Side-chain replacements in a nanobody against a Crenobacter cavernae protein

The target is the methylated-DNA-[protein]-cysteine S-methyltransferase DNA binding domain-containing protein of Crenobacter cavernae.

Target sequence: MTLPNDFTARLAAQLAAVPEGRVVSYGQLSELAGRPRHARHVGQWLKHLPEASGLPWQRVVASDGTIPERGEGRADWQRMLLEEEGVPFKRDGRVDMTLARWIPEG

Starting nanobody, numbered sequentially along the chain: QVQLQESGGGLVQAGGSLRLSCAASGITFSNKALAWYRQTPGKQRERIAIIFPGGNIIYVDSVKGRFTISRDDAKNTMYLQMNSLIPEDTAVYYCNLMFFEGGRLIRFWGRGTQVTVSS

Here is the predicted structure of the unmutated complex.
């Protein structure tokens, strides 16, 4: 077992709950899924996410709003997807986390 | 010359199902992203589903669990299966083909097909 099934199930559930037009950070998603300080595992989980999942992986960004340049044009697609959702960006190309960060349940 | 042609639209009762098709000529689907957009009068065009070259799929929340996008690259055709339709799904549905070339996003659009869901 690489990751516990309950953690990955909670990651999937929390990611699925992120509304259109909002984002979370890797660390925030880790906390929401019940394992604080597991941001690296979240990143690895997202990298290998099954195609059939239908999860909104584009809604996960770095805590400072950076969309990392990681392989196969994925950052370009992620930016396009977020722009279409109405996610605000700063002039430097980062997501404006002050405006876009999802605050679940209040 | 690239052309995208949607078909399968029409009038359907709420709770019903419909299957849209999009056929391409002048370009192949391989290594390209395919998407369905919809638009109601007075509103901006909304992407509802996208399928990437690697097969990864994203749905907007309002259609998740009800709509299924698929592609058949051998037939150069994309599909949208729409189940549990509600009146709010009434729109013109557009096929969209996308890829990056030299860092720029290239898009082609179909002409659209009307879907009307009656209560």
């Amino acid at each position: 077992m690489t990751l516990p099934n309950d953690f990955t199930a909670r990651l999937a559930a929390q990611l699925a709950a992120v509304p259109e037009g909002r984002v979370v950070s890797y660390g925030q998603l880790s906390e929401l899924a019940g394992r604080p300080r597991h941001a690296r595992h979240v990143g690895q989980w997202l990298k290998h996410l099954p195609e059939a999942s239908g999860l909104p992986w584009q809604r996960v960004v770095a805590s400072d709003g950076t969309i990392p340049e990681r392989g196969e044009g994925r950052a370009d697609w992620q930016r396009m997807l977020l722009e279409e959702e109405g996610v605000p960006f700063k002039r430097d190309g980062r997501v404006d986390m002050t405006l876009a960060r999802w605050i679940p349940e209040g | 010359q690239v052309q995208l042609q949607e078909s399968g639209g029409g009038l359907v009762q709420a709770g019903g199902s419909l299957r849209l098709s999009c056929a391409a000529s002048g370009i192949t689907f391989s290594n390209k992203a395919l998407a369905w957009y919809r638009q109601t009068p007075g509103k901006q065009r909304e992407r509802i589903a996208i399928i990437f070259p690697g097969g990864n799929i994203i749905y907007v929340d309002s259609v998740k669990g009800r709509f299924t996008i698929s592609r058949d690259d051998a037939k150069n055709t994309m599909y949208l299966q729409m189940n549990s339709l509600i009146p709010e799904d009434t729109a013109v549905y557009y096929c969209n083909l996308m890829f990056f070339e030299g860092g720029r996003l290239i898009r082609f659009w179909g002409r659209g097909t009307q879907v009307t869901v009656s209560s």

Every structure and verdict here comes from computed predictions, not from measurements.

1. Problem: In the binder's CDR3, Phe100 rests against target Asp76 and Trp77, and Phe99 grazes Trp77. Asn56 in CDR2 skims target Pro50, Glu51, Trp57 and Arg74. Do Asn56 to Tyr, Phe99 to Ile and Phe100 to Arg reduce predicted affinity? Solution: Yes, it seems to fall sharply, and no reliable pose emerges. Losing the ring at position 100 is a plausible cause, though the replacements cannot be separated.

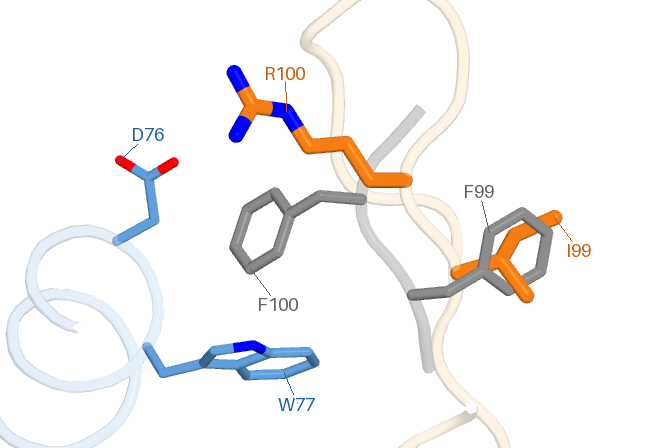
Phe100 to Arg and Phe99 to Ile, overlaid on the starting pose by target Asp76 and Trp77, with old side chains gray, new ones orange and target residues blue. The close-ups each come from a single predicted structure, whose polar contacts are dashed; a bond that most other predictions lack is treated as absent in the text.

2. Problem: Binder Ile58 in CDR2 leans on target Trp57, and Arg107 in CDR3 forms a salt bridge with target Glu84. Might a candidate with Ile58 to Val and Arg107 to Val bind more poorly? Solution: Yes, much poorer binding is expected, and its placement is uncertain. Valine is shorter than isoleucine and cannot pair with glutamate, so either replacement could be responsible.

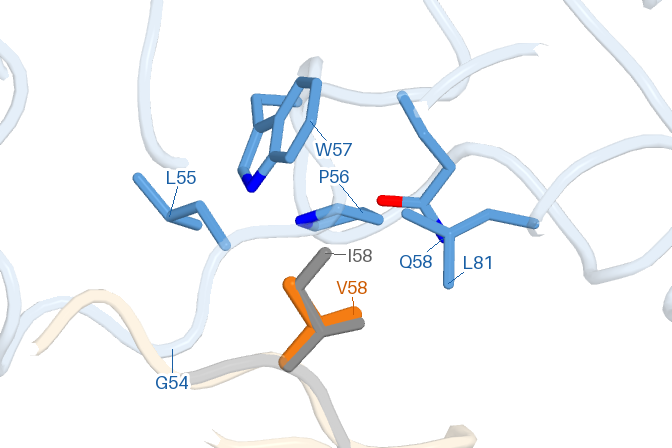
Ile58 to Val, overlaid on the starting pose near target Trp57 and Leu81.

3. Problem: Binder Ala33 in CDR1 touches target Trp77, while Gly54 in CDR2 brushes target Glu51. Are Ala33 to Asn and Gly54 to Phe predicted to strengthen or weaken binding? Solution: They are predicted to weaken it greatly, leaving no trustworthy pose. Both add bulk, which may crowd the interface.

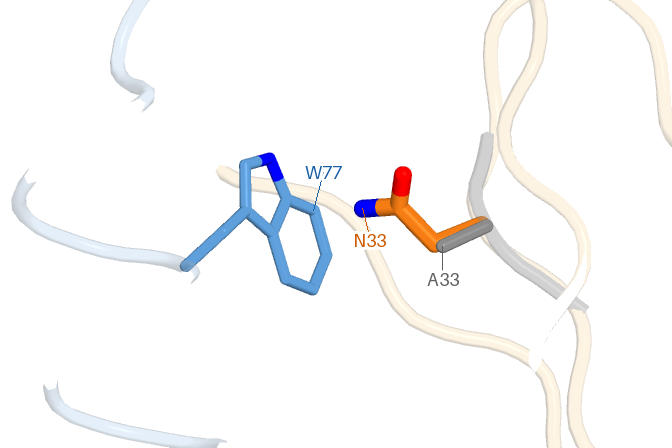
Ala33 to Asn, overlaid on the starting pose beside target Trp77.

4. Problem: If the binder carried only Ile58 to Leu, at its contact with target Trp57, would predicted binding get stronger? Solution: No, it would weaken markedly, with no dependable pose. Leucine has the same size but branches differently, so shape may matter in this setting.

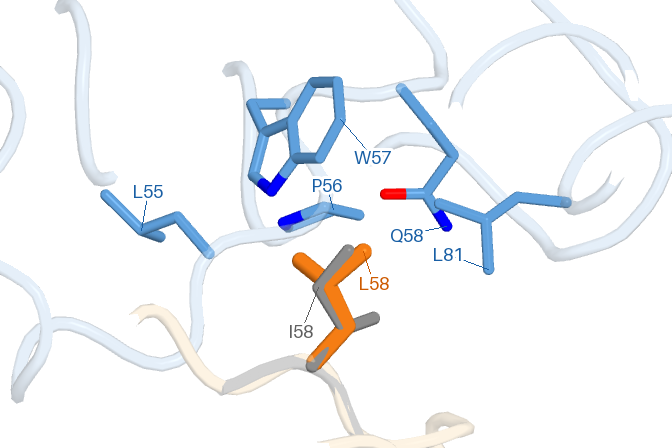
Ile58 to Leu, overlaid on the starting pose near target Trp57 and Leu81.

5. Problem: Binder Phe100 lies against target Asp76 and Trp77. For Phe100 to Ala, which way does predicted binding move? Solution: Steeply downward, and the complex cannot be modelled with confidence. A methyl group probably leaves bare the surface that the ring covered.

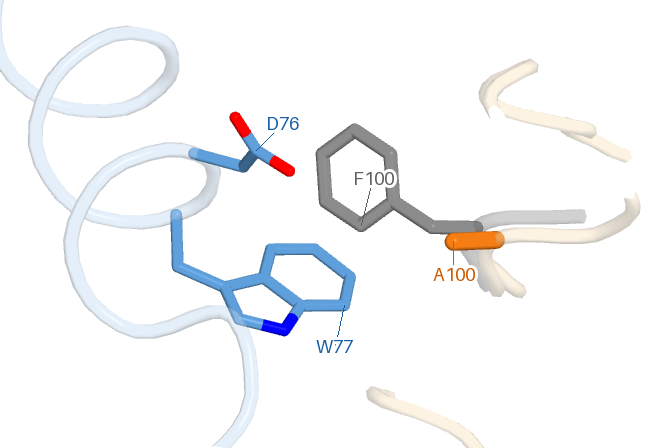
Phe100 to Ala, overlaid on the starting pose by target Asp76 and Trp77.

6. Problem: Binder Phe52 in CDR2 nestles among target Trp57, Trp77 and Leu81, and Ala33 also meets Trp77. Can Ala33 to Asp with Phe52 to Leu be regarded as beneficial? Solution: No, the pair is predicted to be very detrimental, and no convincing pose appears. Burying a charge against tryptophan could be costly, but the leucine's share is unknown.

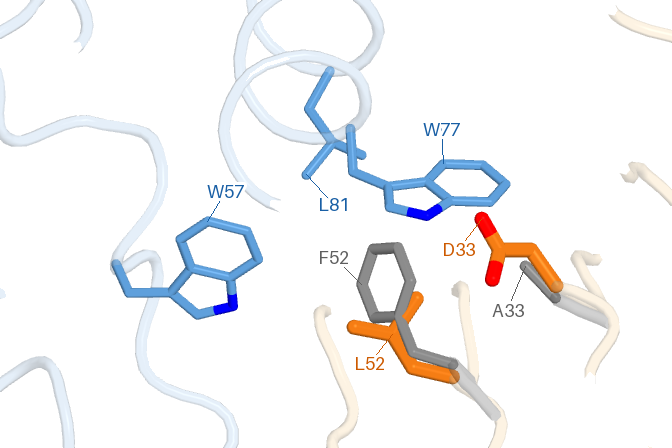
Phe52 to Leu and Ala33 to Asp, overlaid on the starting pose by target Trp57, Trp77 and Leu81.

7. Problem: Binder Asn56 only skims the target around Glu51, and Ile58 sits on target Trp57. Do Asn56 to Arg and Ile58 to Leu reduce predicted affinity? Solution: No, it seems to increase, and this candidate becomes the current lead. Arg56 hydrogen-bonds to the backbone of target Leu46, Lys47 and Leu49 and lies along Glu51 and Trp57, despite the nearby positive charge of Arg74. Leu58 meets target Gly54, Trp57 and Leu81, while binder Ile50 loses Leu81. Since Leu58 alone fared badly, arginine appears to make the difference, probably by reaching backbone carbonyls that asparagine cannot.

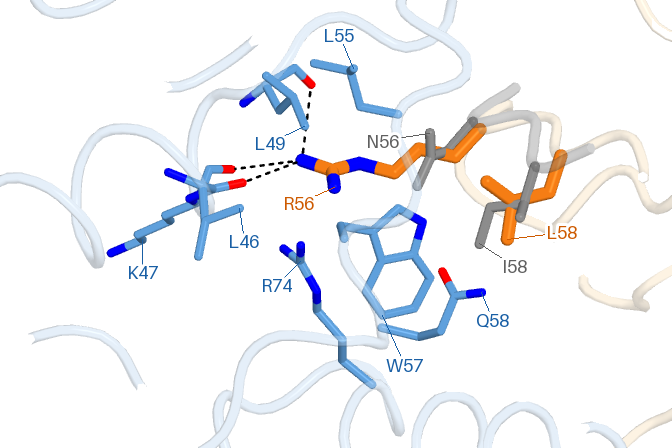
Asn56 to Arg and Ile58 to Leu, with target Leu46, Lys47, Leu49, Trp57 and Arg74.

8. Problem: Leu105 in the binder's CDR3 presses on target Trp77. Might Leu105 to Gly bind more poorly than the current lead? Solution: Yes, far poorer binding is expected, with no secure placement. Glycine removes the hydrophobic contact and may also loosen the loop.

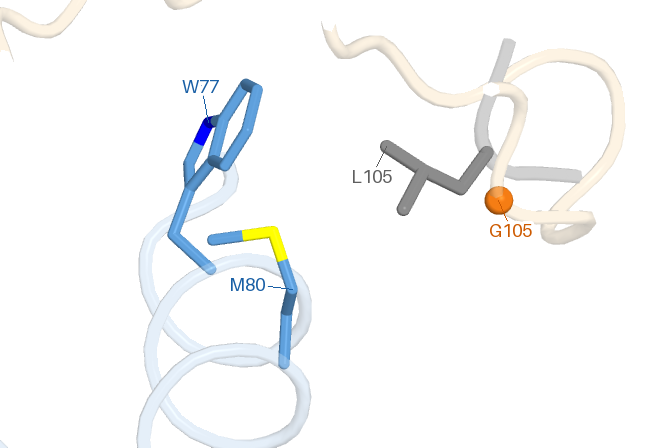
Leu105 to Gly, with target Trp77 and Met80.

9. Problem: Binder Arg56 grips the target backbone, Met98 in CDR3 touches target Trp77 and Met80, and Phe100 covers target Asp76 and Trp77. Are Arg56 to Asn, Met98 to Leu and Phe100 to Leu predicted to strengthen or weaken binding? Solution: To weaken it severely, and the pose is unresolved. Shortening position 56 probably forfeits its hydrogen bonds, but the CDR3 replacements may also contribute.

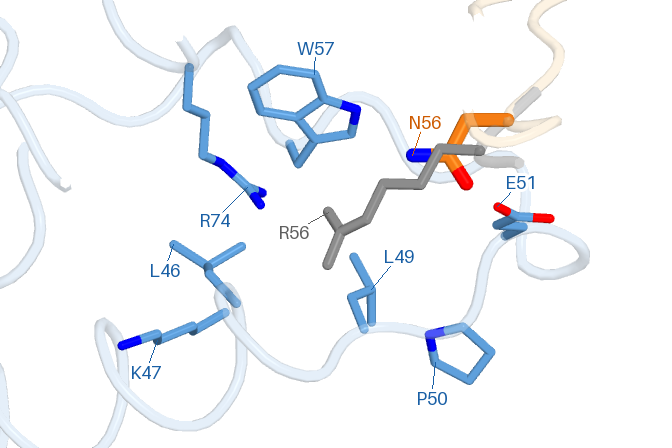
Arg56 to Asn, with target Leu46, Lys47, Leu49 and Trp57.

10. Problem: If the current lead carried just Phe100 to Leu, facing target Asp76 and Trp77, would predicted binding get stronger? Solution: No, it would weaken greatly, again without a credible pose. Hydrophobicity seems insufficient here, suggesting that the broad, flat ring matters.

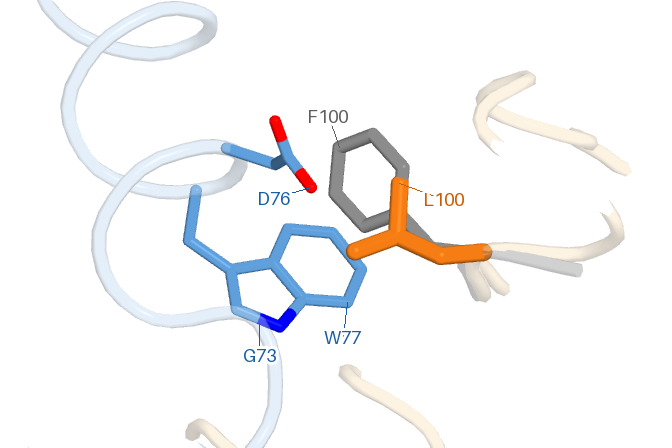
Phe100 to Leu, with target Gly73, Asp76 and Trp77.

11. Problem: Binder Phe52 contacts target Trp57, Trp77 and Leu81, while Phe99 hardly reaches Trp77. With Phe52 to Tyr and Phe99 to Tyr, which way does predicted binding move? Solution: Far downward, with no reliable docking. A hydroxyl may fit poorly in the nonpolar surroundings of position 52, though neither replacement is tested alone.

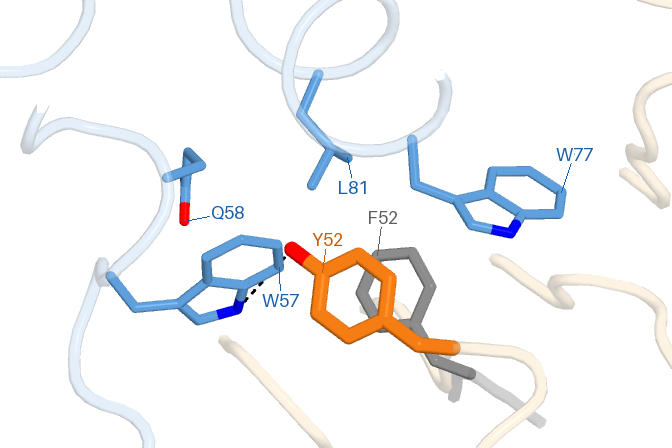
Phe52 to Tyr, with target Trp57, Trp77 and Leu81.

12. Problem: Binder Arg56 bonds to the backbone of target Leu46, Lys47 and Leu49, and Phe100 meets target Asp76 and Trp77. Can Arg56 to Phe with Phe100 to Leu be regarded as beneficial? Solution: No, it is predicted to be detrimental. The binder shifts, putting Phe56 against target Glu51, Trp57 and Trp77, and Leu100 against Asp76, Arg79 and Met80. Binder Gly103 gains a backbone hydrogen bond to target Arg79, but Ala33 and Met98 leave target Trp77, and Phe52 leaves Trp57. The new contacts apparently do not repay those lost.

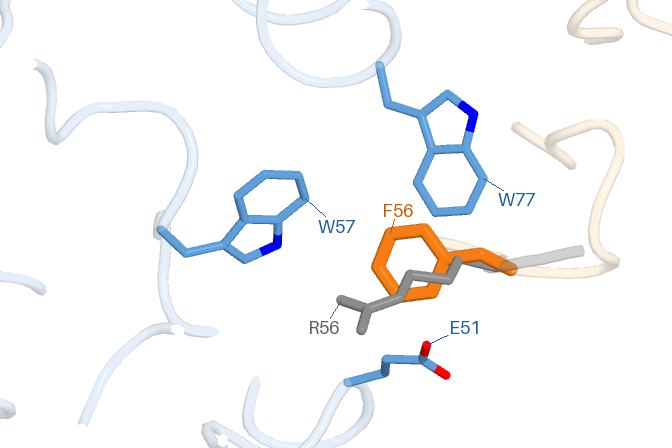
Arg56 to Phe, with the earlier binder overlaid on the new pose by target Glu51, Trp57 and Trp77.

13. Problem: In CDR2, binder Gly54 and Ile57 lightly touch target Glu51, while Arg56 holds the target backbone. Do Gly54 to Asp, Arg56 to Tyr and Ile57 to Thr reduce predicted affinity? Solution: No, it seems to rise, and all are carried into the current lead. Tyr56 lies against target Pro50, Glu51 and Trp57 and hydrogen-bonds to Ser53 and the Leu55 backbone. Asp54 and Thr57 make only glancing contact. Binder Ile50 regains target Leu81 and Arg47 settles against target Glu84, while Phe52 loses target Trp57. Tyrosine may offer another way to anchor this target loop, but its contribution is not isolated.

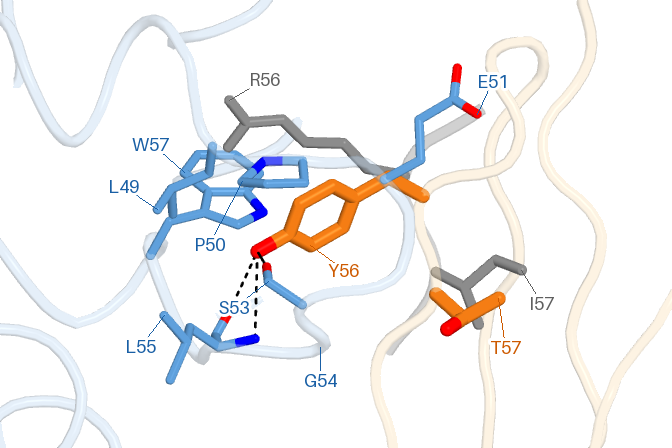
Arg56 to Tyr and Ile57 to Thr, with target Pro50, Glu51, Ser53, Leu55 and Trp57.

14. Problem: Binder Phe52 now touches target Trp77 and Leu81, and Tyr56 bonds to target Ser53 and Leu55. Might Phe52 to Leu with Tyr56 to Arg bind more poorly? Solution: No, it should bind better, and it becomes the current lead. Leu52 touches both target Trp57 and Trp77, and Arg56 bonds to the backbone of target Leu46 and Lys47. Binder Pro53 gains target Trp77, Leu58 gains Trp57, and Thr57 forms a backbone-to-backbone hydrogen bond with Glu51, although binder Arg47 loses its packing on Glu84. The smaller leucine may let CDR2 seat more closely, but the credit belongs to the pair.

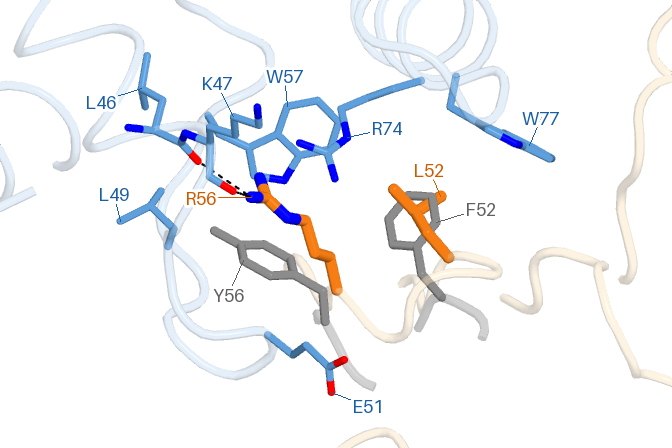
Tyr56 to Arg and Phe52 to Leu, with target Leu46, Lys47, Trp57 and Trp77.

15. Problem: Binder Arg56 reaches target Leu46, Lys47 and Trp57, and Phe100 rests on target Asp76 and Trp77. Are Arg56 to Ser and Phe100 to Leu predicted to strengthen or weaken binding? Solution: To weaken it substantially. Ser56 only grazes target Glu51 and Trp57, and binder Thr57 loses its bond to Glu51. Leu100 touches target Gly73, Asp76 and Trp77. Serine looks too short to anchor the loop, and Leu100 has already fared badly alone.

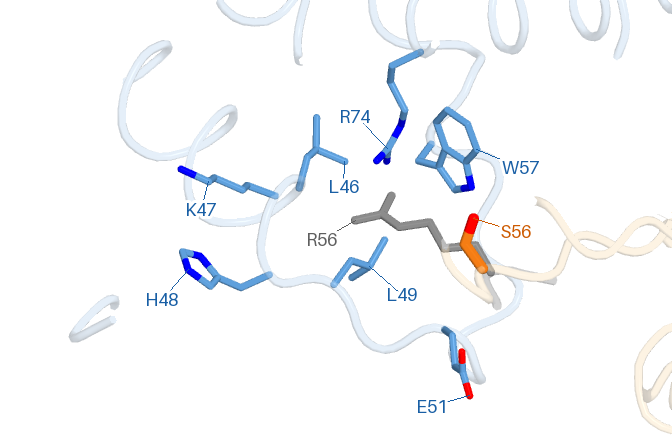
Arg56 to Ser, with target Leu46, Lys47, Glu51 and Trp57.

16. Problem: Binder Leu58 sits against target Trp57 and Leu81, and Phe100 against Asp76 and Trp77. With Leu58 to Ile and Phe100 to Ile, would predicted binding get stronger? Solution: No, it would be much weaker. Ile58 keeps the same partners, while Ile100 touches only target Asp76. Losing Trp77 is the likelier cause, though this pair cannot prove it.

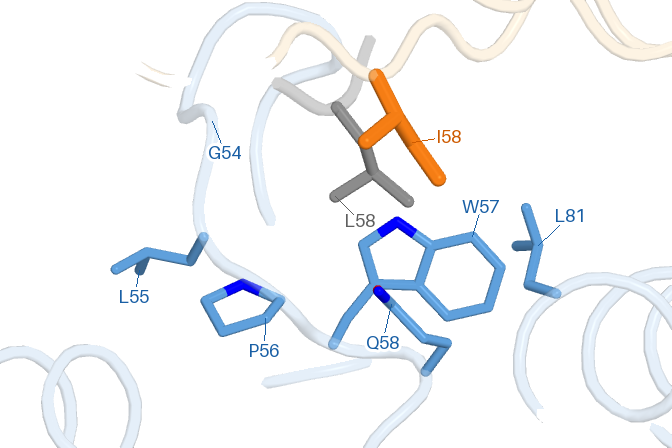
Leu58 to Ile, with target Trp57 and Leu81.

17. Problem: Binder Thr57 pairs its backbone with that of target Glu51. For Thr57 to Ile, which way does predicted binding move? Solution: Upward, and isoleucine returns in the current lead. The same backbone hydrogen bond remains, so the contacts do not explain the gain.

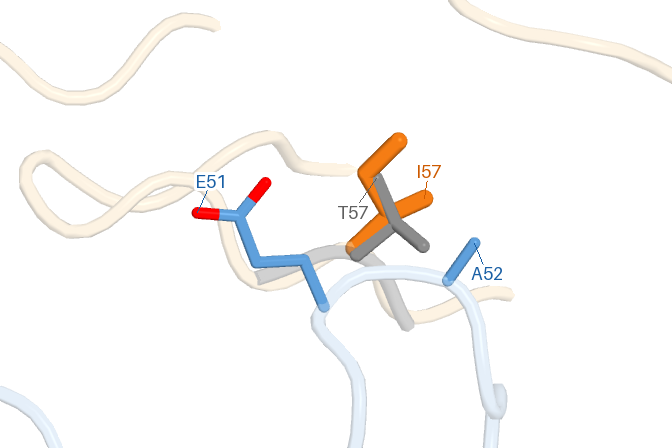
Thr57 to Ile, with target Glu51 and Ala52.

18. Problem: Binder Asp54 now forms a salt bridge with target Arg74, Arg56 bonds to target Leu46 and Lys47, and Phe100 meets target Asp76 and Trp77. Can Asp54 to Gly, Arg56 to Phe and Phe100 to Leu be regarded as beneficial? Solution: No, they are predicted to be highly detrimental. Gly54 merely brushes target Glu51, Phe56 lies against Glu51, Trp57 and Arg74, and Leu100 touches Gly73, Asp76 and Trp77. The salt bridge, the arginine's hydrogen bonds and the ring at 100 vanish together, and each loss may count.

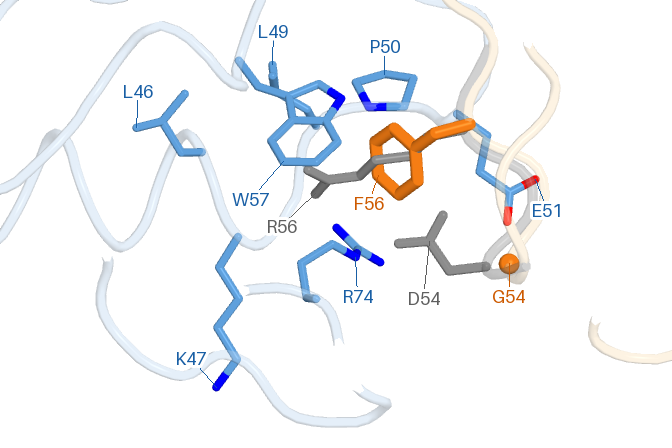
Arg56 to Phe and Asp54 to Gly, with target Leu46, Lys47, Glu51, Trp57 and Arg74.

19. Problem: Pro53 in the binder's CDR2 rests on target Trp77. Does Pro53 to Met reduce predicted affinity? Solution: Yes, it seems to drop steeply, and the pose becomes uncertain. Proline's rigid ring may hold CDR2 in shape in a way that flexible methionine cannot.

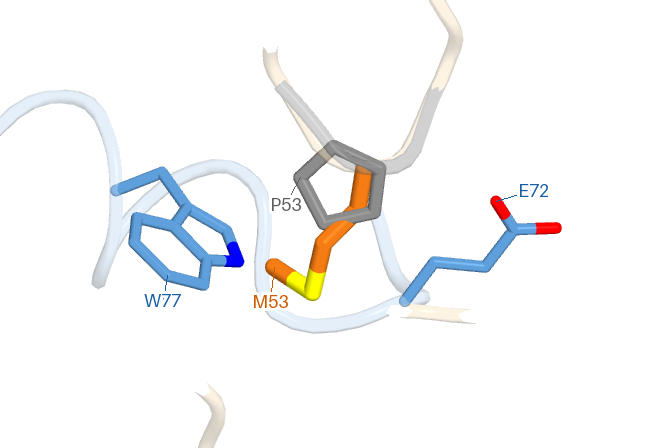
Pro53 to Met, overlaid on the current lead's pose near target Glu72 and Trp77.

The best design is candidate 17, predicted to bind far better than the start, with a confidently modelled interface. Its net replacements, all in CDR2, are Phe52 to Leu, Gly54 to Asp, Asn56 to Arg and Ile58 to Leu.

Final sequence: QVQLQESGGGLVQAGGSLRLSCAASGITFSNKALAWYRQTPGKQRERIAIILPDGRILYVDSVKGRFTISRDDAKNTMYLQMNSLIPEDTAVYYCNLMFFEGGRLIRFWGRGTQVTVSS

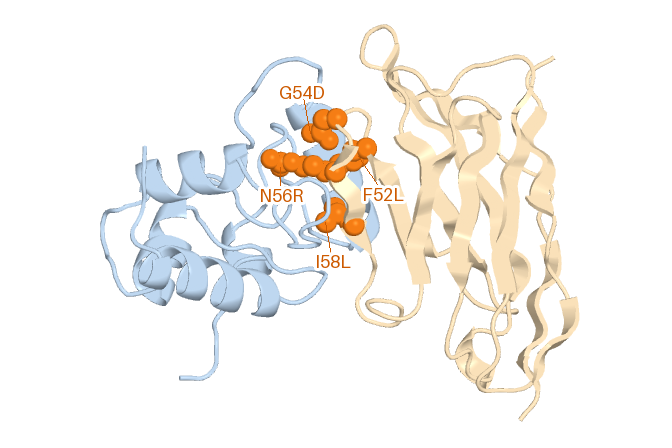
The final complex, with the target pale blue, the binder pale orange and side chains that differ from the start as orange spheres.

The predictions favor a binder that surrounds the target's helical Trp77 with nonpolar side chains, here Ala33, Leu52, Pro53, Met98, Phe100 and Leu105. Single replacements support keeping the aromatic ring at 100, proline at 53 and leucine at 105. Binder Ile50, Leu52 and Leu58 extend this hydrophobic surface over target Trp57 and Leu81, though Leu58 is favored only alongside other CDR2 replacements.

Around that core, the predictions favor a long hydrogen-bond donor at binder position 56, arginine or in one setting tyrosine, to reach the target backbone. They prefer isoleucine to threonine at 57. In the final model, binder Asp54 pairs with target Arg74, while framework Tyr37 and Arg47 join CDR3 Arg107 in holding target Glu84, though none of these contacts is tested alone.

The predictions chiefly discourage giving up Phe100, trimming Leu105 to glycine or exchanging Pro53 for methionine. On weaker evidence from combined replacements, they also disfavor polar side chains at 33, tyrosine at 52, and short residues or phenylalanine at 56.